# A nanobody against bacterial acylphosphatase

A tryptophan, the bulkiest residue of the site, sits on a largely helical face of a bacterial acylphosphatase, among leucines, alanines and polar side chains. The binder addressing this face is a 118-residue nanobody. All structures and binding outcomes here are computed rather than measured, and they may be mistaken.

Target sequence: MTLNRTLHVLIHGRVQGVGFRAWTHHQAELHGLNGWVRNCRDGSVEALFSGPDALVEAMLKACQQGPRGAVVERVEVVEDPNMADDPNGDAEDEGFRVLPTV

Starting nanobody: EVQLVESGGGLVQPGGSLRLSCAASGYIESIYLMGWYRQAPGKGREFVAAITSGGRLAYADSVKGRFTISRDNSKNTVYLQMNSLRAEDTAVYYCAALVFLDRPEFYWGQGTQVTVSS

Here is the predicted structure of the unmutated complex.
């Protein structure tokens, strides 16, 4: 049985300036996931992954490592996905996007 | 390093069935996930189905209920049973493996053609 899941994370560590957003975009496309990734002004990377539960889990595991040059210290799962802004609510399921820094 | 070899593609009529196989070799102990992707002419490669090392399954919505992914007891061969085939299933089907050694890395087979035509 395949279940879909939406997972919202904040990725902490030395994760900006190392190609994390481009890497995440590429990995999410390979995993067949929808969602987005963006830098946050506090130095974290924020992402939302939507798709089959097993692939979302695989993507979460990949984020624990990140791209070369990143040092991921913690991946925080945000328990209330509705707290994350959806900057394009009428364009759901359009793949995986890189959003502007917030 | 992981090598992947696909087989089982071919020409089939709409409503028909095919079974794809993919055998993995090399450092297969590090494989986290094996699966199938496809690429139709003029389109990008899209996810079809996957099975994790722990046995969890994933399917694209377009194939749910028609395709079944499975794995043999050695865990080095995966199968894609494709039933109720439609013209839009026509594509090159690629086996893929996600490997976690020091970095997550996808490995790809060379692909096998599936053509659904009357």
């Amino acid at each position: 049985m395949t279940l879909n899941r939406t997972l919202h994370v904040l990725i902490h560590g030395r994760v900006q300036g190392v190609g994390f957003r481009a890497w995440t975009h590429h990995q999410a496309e390979l995993h067949g996931l929808n969602g987005w990734v963006r830098n946050c002004r506090d130095g974290s990377v924020e992402a939302l992954f939507s798709g089959p539960d097993a692939l979302v889990e695989a993507m979460l595991k990949a984020c624990q490592q990140g791209p070369r040059g990143a040092v991921v210290e913690r991946v925080e799962v945000v328990e209330d996905p509705n707290m994350a802004d959806d900057p394009n609510g009428d364009a759901e399921d359009e793949g995986f996007r890189v959003l502007p820094t917030v | 390093e992981v090598q992947l070899v696909e087989s089982g593609g071919g020409l089939v009529q709409p409503g028909g069935s095919l079974r794809l196989s993919c055998a993995a070799s090399g450092y297969i102990e590090s494989i986290y996930l094996m699966g199938w992707y496809r690429q139709a002419p003029g389109k990008g490669r899209e996810f079809v189905a996957a099975i994790t090392s722990g046995g969890r399954l994933a399917y694209a919505d377009s194939v749910k209920g028609r395709f079944t992914i499975s794995r043999d007891n050695s865990k080095n061969t995966v199968y894609l049973q494709m039933n109720s085939l439609r013209a839009e299933d026509t594509a090159v089907y690629y086996c893929a493996a996600l490997v976690f050694l020091d970095r997550p890395e996808f490995y790809w087979g060379q692909g096998t053609q599936v053509t659904v035509s009357s």

Numbering runs sequentially along each chain and follows no antibody scheme. Each round mutates the running best, initially the starting nanobody, and is compared with it. Mutations are always in the binder and carry forward only where stated.

## Round 1: T52M+F106I

Binder Thr52, in CDR2, grazes target Ala54, while Phe106, in CDR3, packs against target Leu30 and His31. For binding to the target, T52M+F106I is predicted to be detrimental.

Met52 makes fuller contact with Ala54, but Ile106 keeps only Leu30. A shorter, branched side chain may be unable to span both helix residues as the ring does, though either mutation could be responsible.

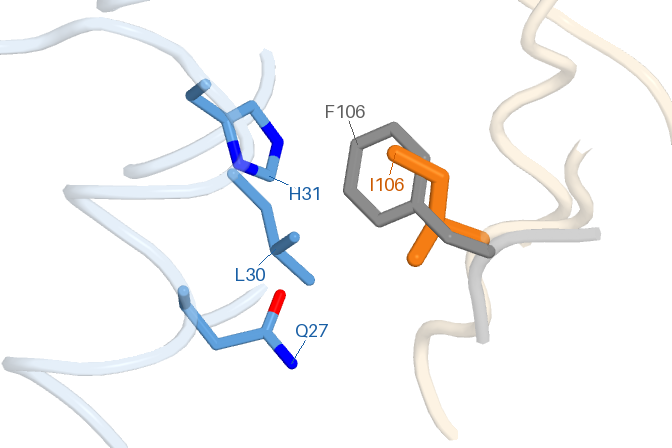
F106I beside target Gln27, Leu30 and His31, with the old side chain gray, the new one orange and the target's residues blue. Each close-up shows one of several predicted models, with close polar atoms joined by dashes; the text goes by what most predictions agree on, which may be fewer bonds.

## Round 2: Y59F+F106M

Binder Tyr59, in CDR2, brushes target Thr2, and Phe106 covers target Leu30 and His31. When Y59F+F106M is introduced into the running best, predicted binding declines.

Phe59 still brushes Thr2, and binder Leu98 gains packing on target Ala58. Met106 holds Leu30 but lets go of His31, which again suggests that an aliphatic chain is a poor substitute for the ring.

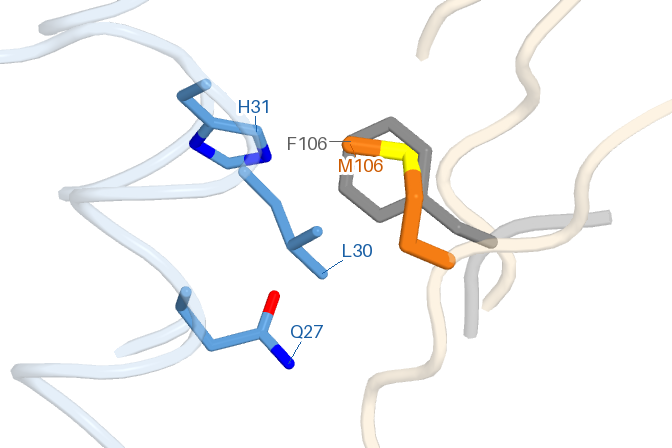
F106M with target Gln27, Leu30 and His31.

## Round 3: L101I+R103G

In the binder's CDR3, Leu101 has no steady target contact, while Arg103 lies against target Arg68, bringing like charges together. The verdict on L101I+R103G is neutral for predicted binding.

Ile101 also stays clear of the target. Gly103 forms a backbone hydrogen bond to target Gln65, and binder Pro104 picks up target Gln27. Relief from repulsion may roughly offset the lost arginine packing.

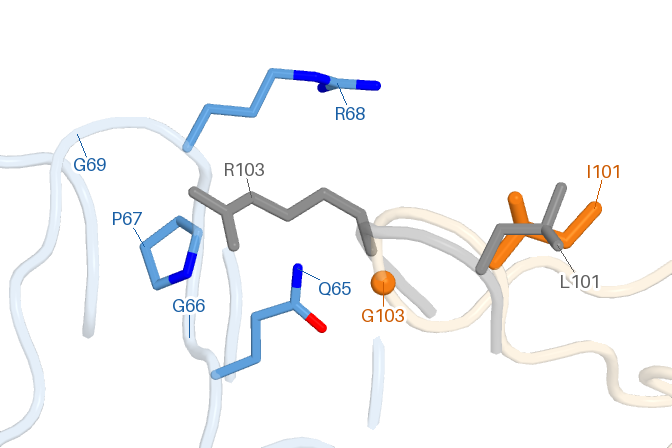
R103G and L101I with target Gln65, Gly66, Pro67, Arg68 and Gly69.

## Round 4: Y32Q+R103G

Binder Tyr32, in CDR1, rests on target Ala58 and Lys61, and Arg103 sits against target Arg68. Y32Q+R103G is expected to be detrimental to binding.

Gln32 hydrogen-bonds to Lys61 but gives up the packing. Gly103 only skims target Gln65, and binder Leu33 settles on target Leu55. Since R103G was tolerated in round 3, the missing tyrosine is the likelier cause: its flat ring suits an alanine methyl and the hydrocarbon stem of a lysine.

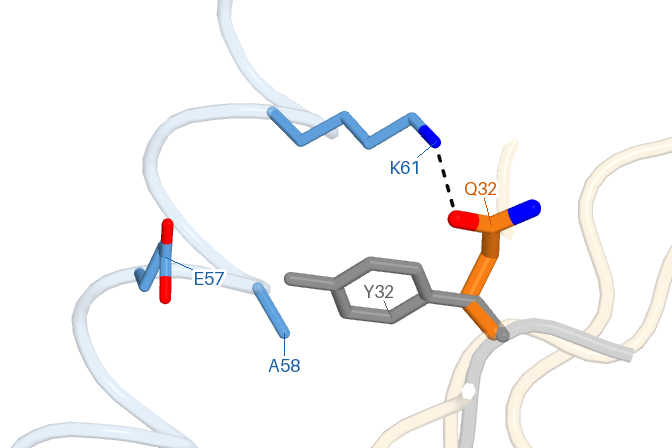
Y32Q with target Glu57, Ala58 and Lys61.

## Round 5: L33N+Y59G

Binder Leu33, in CDR1, lightly touches target Leu55 and Ala58, as Tyr59 does target Thr2. With L33N+Y59G in the running best, modelled binding weakens.

Asn33 keeps the same faint contacts, and Gly59 makes a backbone hydrogen bond to Thr2. The contacts do not explain the loss, although a polar amide beside nonpolar residues or a more flexible backbone could contribute.

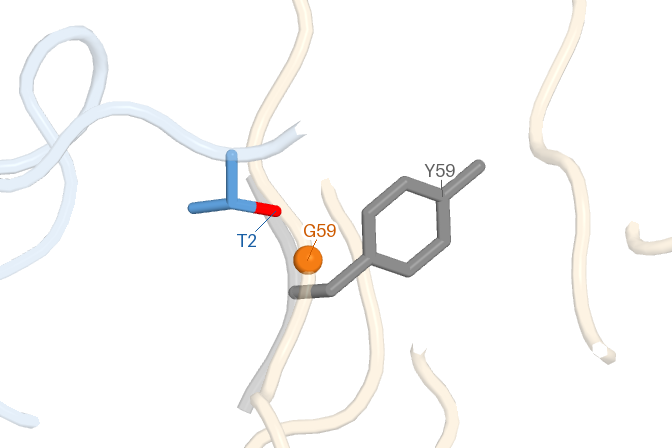
Y59G with target Thr2.

## Round 6: Y32L+L57I

Binder Tyr32 packs on target Ala58 and Lys61, while Leu57, in CDR2, grazes target Met1, Thr2 and Ala54. The verdict on Y32L+L57I is a large predicted loss.

The complex cannot be modelled with confidence, so there are no new contacts to read. Alongside round 4, this hints that position 32 needs more than a hydrophobic side chain, though L57I may share the blame.

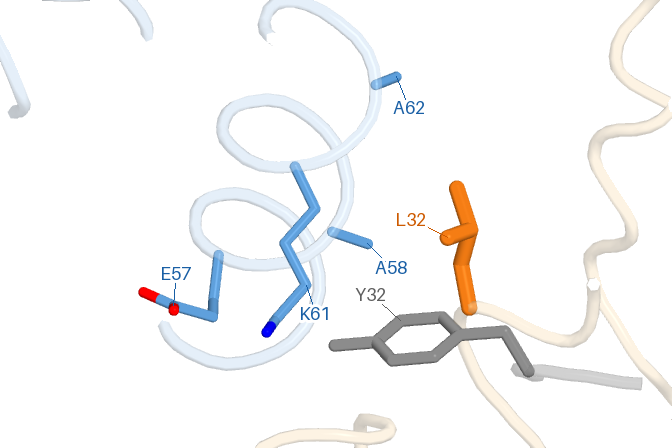
Y32L with target Glu57, Ala58, Lys61 and Ala62.

## Round 7: F100Y+D102N

In the binder's CDR3, Phe100 packs against target Lys61 and Ala62, and Asp102 just reaches target Gln65. For predicted binding, F100Y+D102N is detrimental.

Tyr100 hydrogen-bonds to the backbone of target Ala58 and keeps Lys61, but leaves Ala62. Asn102 forms a backbone hydrogen bond to Gln65, and binder Arg103 is no longer close to target Arg68. These apparent gains may fail to repay the lost cover on Ala62 or the removal of the aspartate's charge.

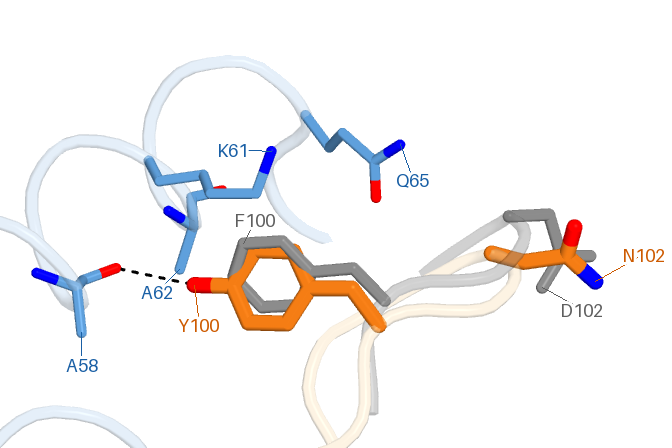
F100Y and D102N with target Ala58, Lys61, Ala62 and Gln65.

## Round 8: P104T+F106H

Binder Pro104, in CDR3, nestles against target Trp23, Ala62 and Gln65, and Phe106 spans target Leu30 and His31. When P104T+F106H enters the running best, predicted binding holds steady.

Thr104 leaves Trp23, keeps Ala62 and hydrogen-bonds to Gln65 through both backbone and side chain. The backbone of binder Leu101 bonds to Gln65 too. His106 packs only on Leu30, so the polar gains may be balancing lost packing.

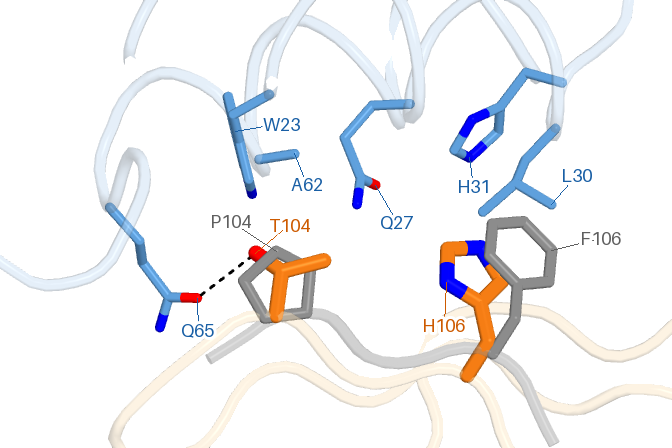
P104T and F106H with target Trp23, Gln27, Leu30, His31, Ala62 and Gln65.

## Round 9: M34V+L98E

Binder Met34, in CDR1, has no steady target contact, and Leu98, in CDR3, only skims target His31 and Ala58. The verdict on M34V+L98E is a predicted gain, and this design becomes the running best.

Glu98 both packs on His31 and hydrogen-bonds to it. A carboxylate is a natural partner for an imidazole NH, making this the likely source of the gain. Val34 stays off the target, though an indirect effect is possible.

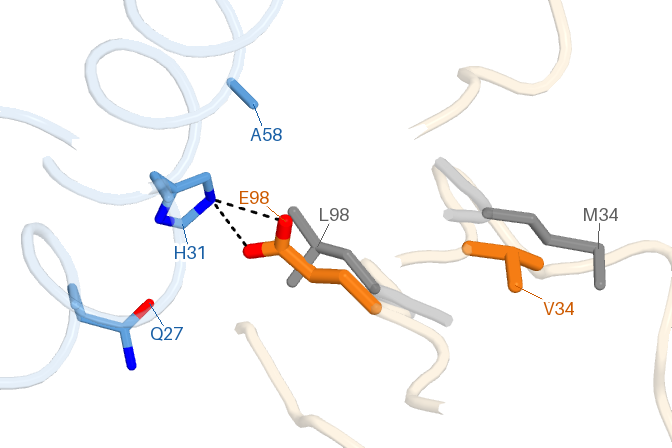
L98E and M34V with target Gln27, His31 and Ala58.

## Round 10: T52V+G54D

In the binder's CDR2, Thr52 grazes target Ala54, and Gly54 makes no lasting contact. For binding to the target, T52V+G54D is predicted to be beneficial, and both mutations join the running best.

Val52 still only grazes the alanine, and Asp54 finds no steady partner. The contacts leave this gain unexplained.

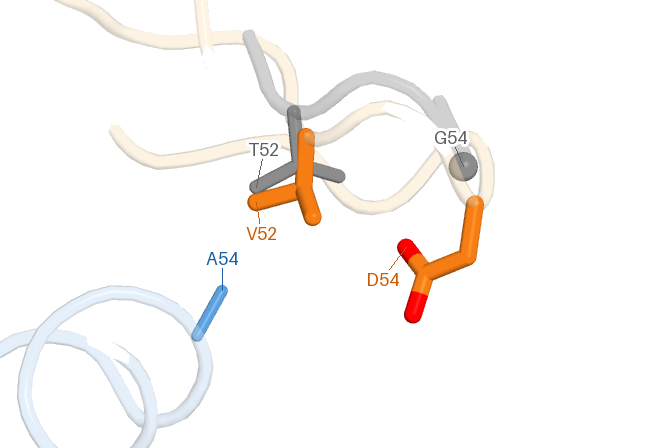
T52V and G54D with target Ala54.

## Round 11: R56G+F100L

Binder Arg56, in CDR2, forms salt bridges with target Asp53 and Glu57 and packs on target Ala54. Phe100 covers target Lys61 and Ala62. Once R56G+F100L is introduced, computed binding declines.

Gly56 loses both salt bridges, and Leu100 keeps only Lys61. Binder Phe47 and Ala50 gain packing on target His31 and Leu55, respectively, while Glu98 stops packing on His31 and gains a hydrogen bond to target Gln27. The lost charge pairs, the uncovered Ala62 and this rearrangement could all contribute.

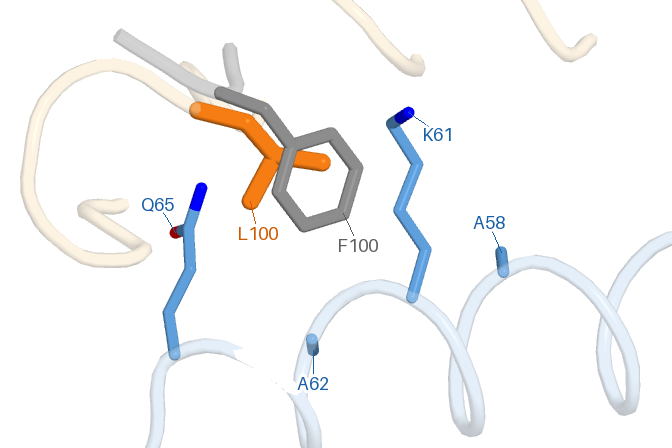
F100L with target Ala58, Lys61, Ala62 and Gln65.

## Round 12: Y32V+A58F

Binder Tyr32 lies on target Ala58 and Lys61. The binder's own Ala58, in CDR2, fits against target Pro52 and Leu55. The verdict on Y32V+A58F is a large loss in predicted binding.

No reliable bound arrangement emerges. Valine may be too short to replace the tyrosine ring, and phenylalanine may crowd a spot where a methyl group already makes contact. The two effects cannot be separated.

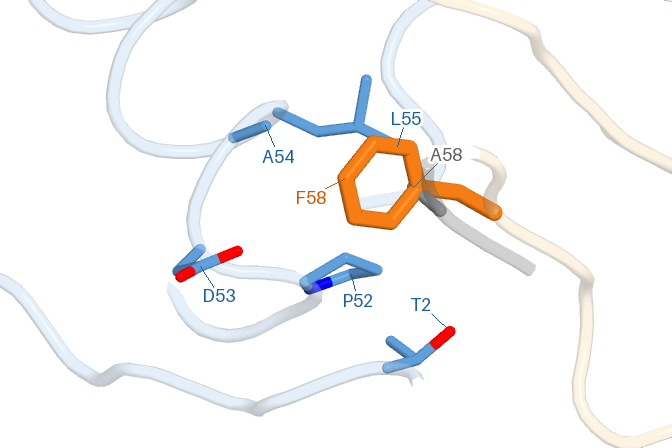
Binder mutation A58F with target Thr2, Pro52, Asp53, Ala54 and Leu55.

## Round 13: R103N+F106G

Binder Arg103 sits near target Arg68, and Phe106 packs on target Leu30 and His31. R103N+F106G is predicted to be strongly detrimental to binding.

Asn103 has no steady contact, Gly106 scarcely reaches Leu30, and the nanobody shifts. Binder Leu33, Glu98 and Glu105 now pack on target His31, Leu30 and His26, respectively. Packing is lost between Glu98 and His31, Phe100 and target Lys61, and Pro104 and target Ala62. Since Arg103 was replaceable in round 3, the ring at 106 probably helps hold CDR3 in place.

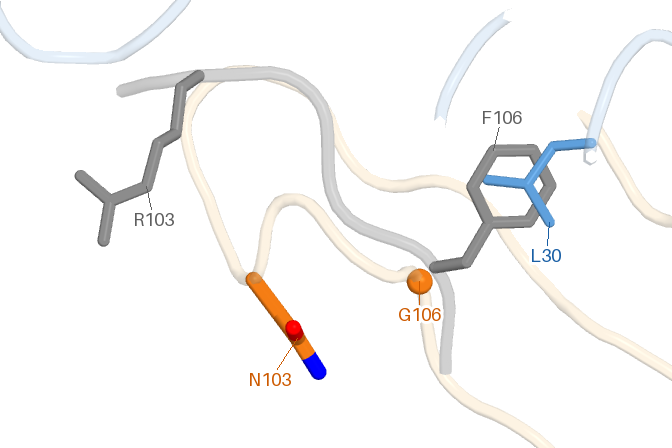
F106G and R103N with target Leu30, the old binder laid onto the new pose.

## Round 14: L57T+F106W

Binder Leu57 brushes target Thr2, while Phe106 rests on target Leu30 and His31. When L57T+F106W is introduced, predicted binding improves, and the pair is carried forward.

Trp106 preserves both packing contacts and adds a hydrogen bond to target Gln27, since indole offers an NH as well as a broad face. Binder Pro104 also gains packing on target Trp23. Thr57 has no steady contact, so tryptophan is the more obvious contributor, though it is not tested alone.

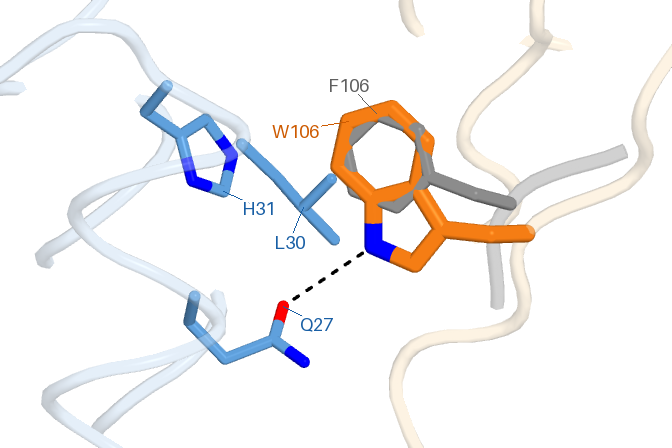
F106W with target Gln27, Leu30 and His31.

## Round 15: F100Y+W106F

Binder Phe100 packs on target Lys61 and Ala62, and Trp106 engages target Gln27, Leu30 and His31. The verdict on F100Y+W106F is no clear change in predicted binding.

Phe106 loses the Gln27 bond. Tyr100 keeps both packing partners and hydrogen-bonds to the Ala62 backbone, while binder Arg103 bonds to the backbone of target Gly66 and Pro67. Binder Leu101 loses its backbone bond to target Gln65, and Pro104 leaves target Trp23. These changes may cancel, or the indole may matter less than round 14 suggests.

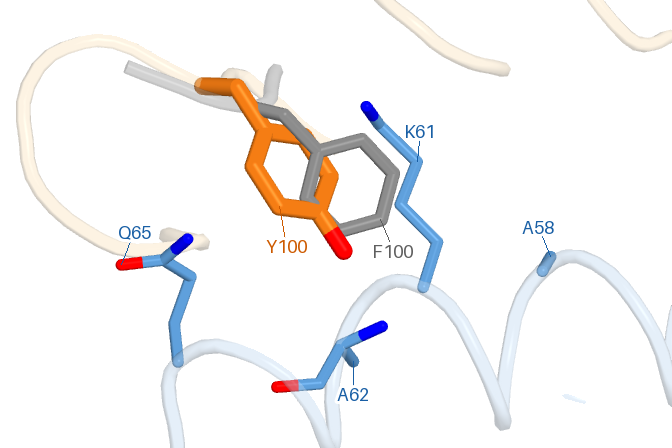
F100Y with target Ala58, Lys61, Ala62 and Gln65.

## Round 16: E98I+D102N

Binder Glu98 hydrogen-bonds to and packs on target His31, and Asp102 skims target Gln65. For binding to the target, E98I+D102N is expected to be highly detrimental.

Ile98 only grazes His31 and target Gln27, Asn102 still skims Gln65, and binder Leu101 loses its backbone bond to Gln65. As in round 9, His31 appears to prefer a hydrogen-bond acceptor to an aliphatic side chain. However, D102N also featured in round 7's loss and may add to this one.

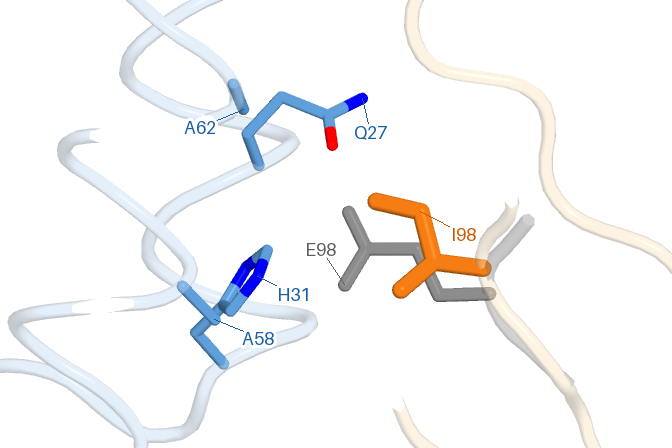
E98I with target Gln27, His31, Ala58 and Ala62.

## Round 17: V52L+F100L

Binder Val52 grazes target Ala54, and Phe100 covers target Lys61 and Ala62. With V52L+F100L in the running best, modelled binding stays about level.

Leu52 packs on Ala54, and this time Leu100 retains both partners. Binder Arg103 gains hydrogen bonds to the backbone of target Gly66 and Pro67. Meanwhile Arg56 loses its salt bridge to target Asp53, and Leu101 and Pro104 lose contacts with target Gln65. Covering Lys61 and Ala62 may matter more than aromaticity at position 100.

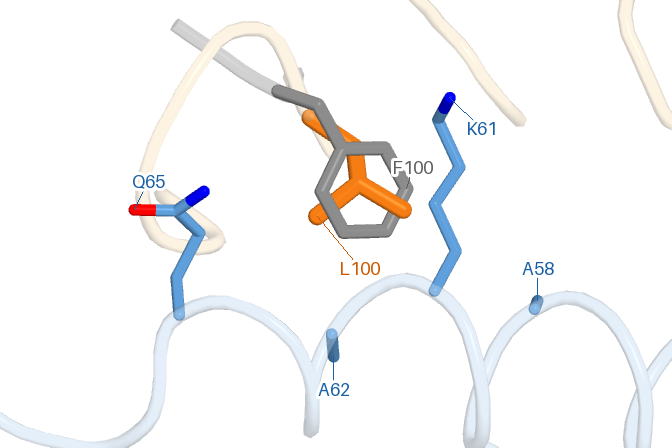
F100L with target Ala58, Lys61, Ala62 and Gln65.

## Round 18: R56N+L101G

Binder Arg56 pairs with target Asp53 and Glu57 and packs on target Ala54, while Leu101 hydrogen-bonds through its backbone to target Gln65. The verdict on R56N+L101G is neutral for predicted binding.

Gly101 keeps that bond, which needs no side chain. Asn56 merely grazes Ala54 and forms neither salt bridge. Those charge pairs may be worth little, as is common near solvent, so their removal alone probably does not explain round 11.

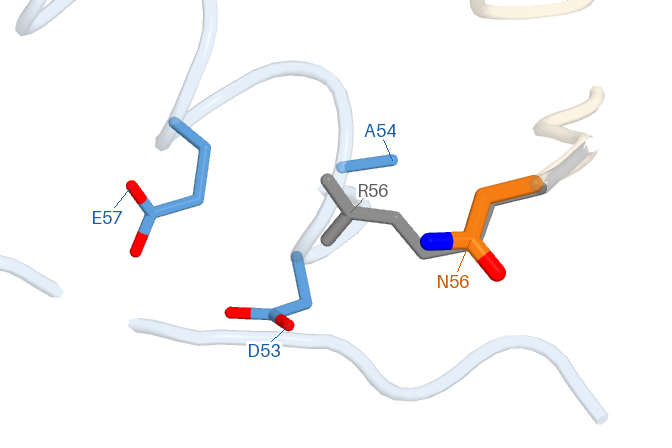
R56N with target Asp53, Ala54 and Glu57.

## The resulting design

The overall best is the round 14 design, carrying M34V+T52V+G54D+L57T+L98E+F106W. It is predicted to bind far better than the starting nanobody, and its interface is modelled with confidence.

Final nanobody: EVQLVESGGGLVQPGGSLRLSCAASGYIESIYLVGWYRQAPGKGREFVAAIVSDGRTAYADSVKGRFTISRDNSKNTVYLQMNSLRAEDTAVYYCAAEVFLDRPEWYWGQGTQVTVSS

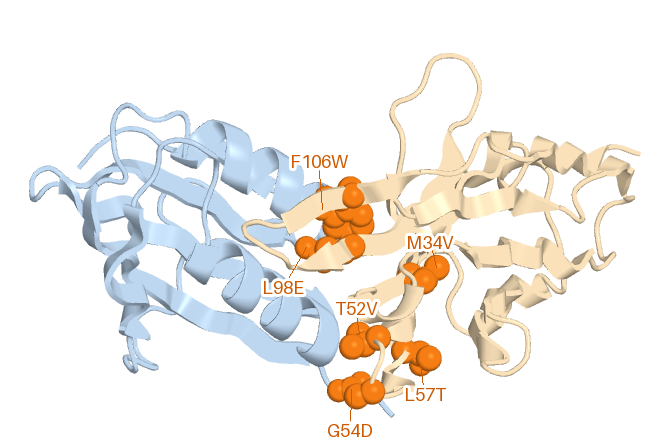
The whole final complex, with the target pale blue, the binder pale orange and the side chains that differ from the start as orange spheres.

## What the predictions favor

Around target Gln27, Leu30 and His31, the predictions favor glutamate at binder position 98 and a large aromatic at 106, tryptophan or phenylalanine. The binder's framework completes this patch: Tyr37 hydrogen-bonds to the Leu30 backbone, Tyr37 and Trp108 pack on Leu30, and Phe47 lies on target Gly32 and Leu55. These framework residues are never varied.

Along the helix bearing target Ala58, Lys61 and Ala62, the predictions favor tyrosine at binder position 32 and a bulky side chain at 100 that covers both Lys61 and Ala62. Binder Pro104 fits against target Trp23, Ala62 and Gln65, although threonine with hydrogen bonds to Gln65 appears tolerable. Binder position 58, facing target Pro52 and Leu55, is probably best kept small.

Binder positions 56, 101 and 103 look more forgiving, despite the salt bridges at 56 and the like-charge contact at 103. Val34, Val52, Asp54 and Thr57 arrive in favorable pairs but have no clear role in the contacts.

The predictions argue against replacing binder Tyr32 with smaller residues, putting an aliphatic side chain at 98, or placing glycine, isoleucine or methionine at 106. D102N and mutations of Tyr59 also warrant caution, since they appear only in losses. Every mutation is tested with a partner, so these preferences remain inferences.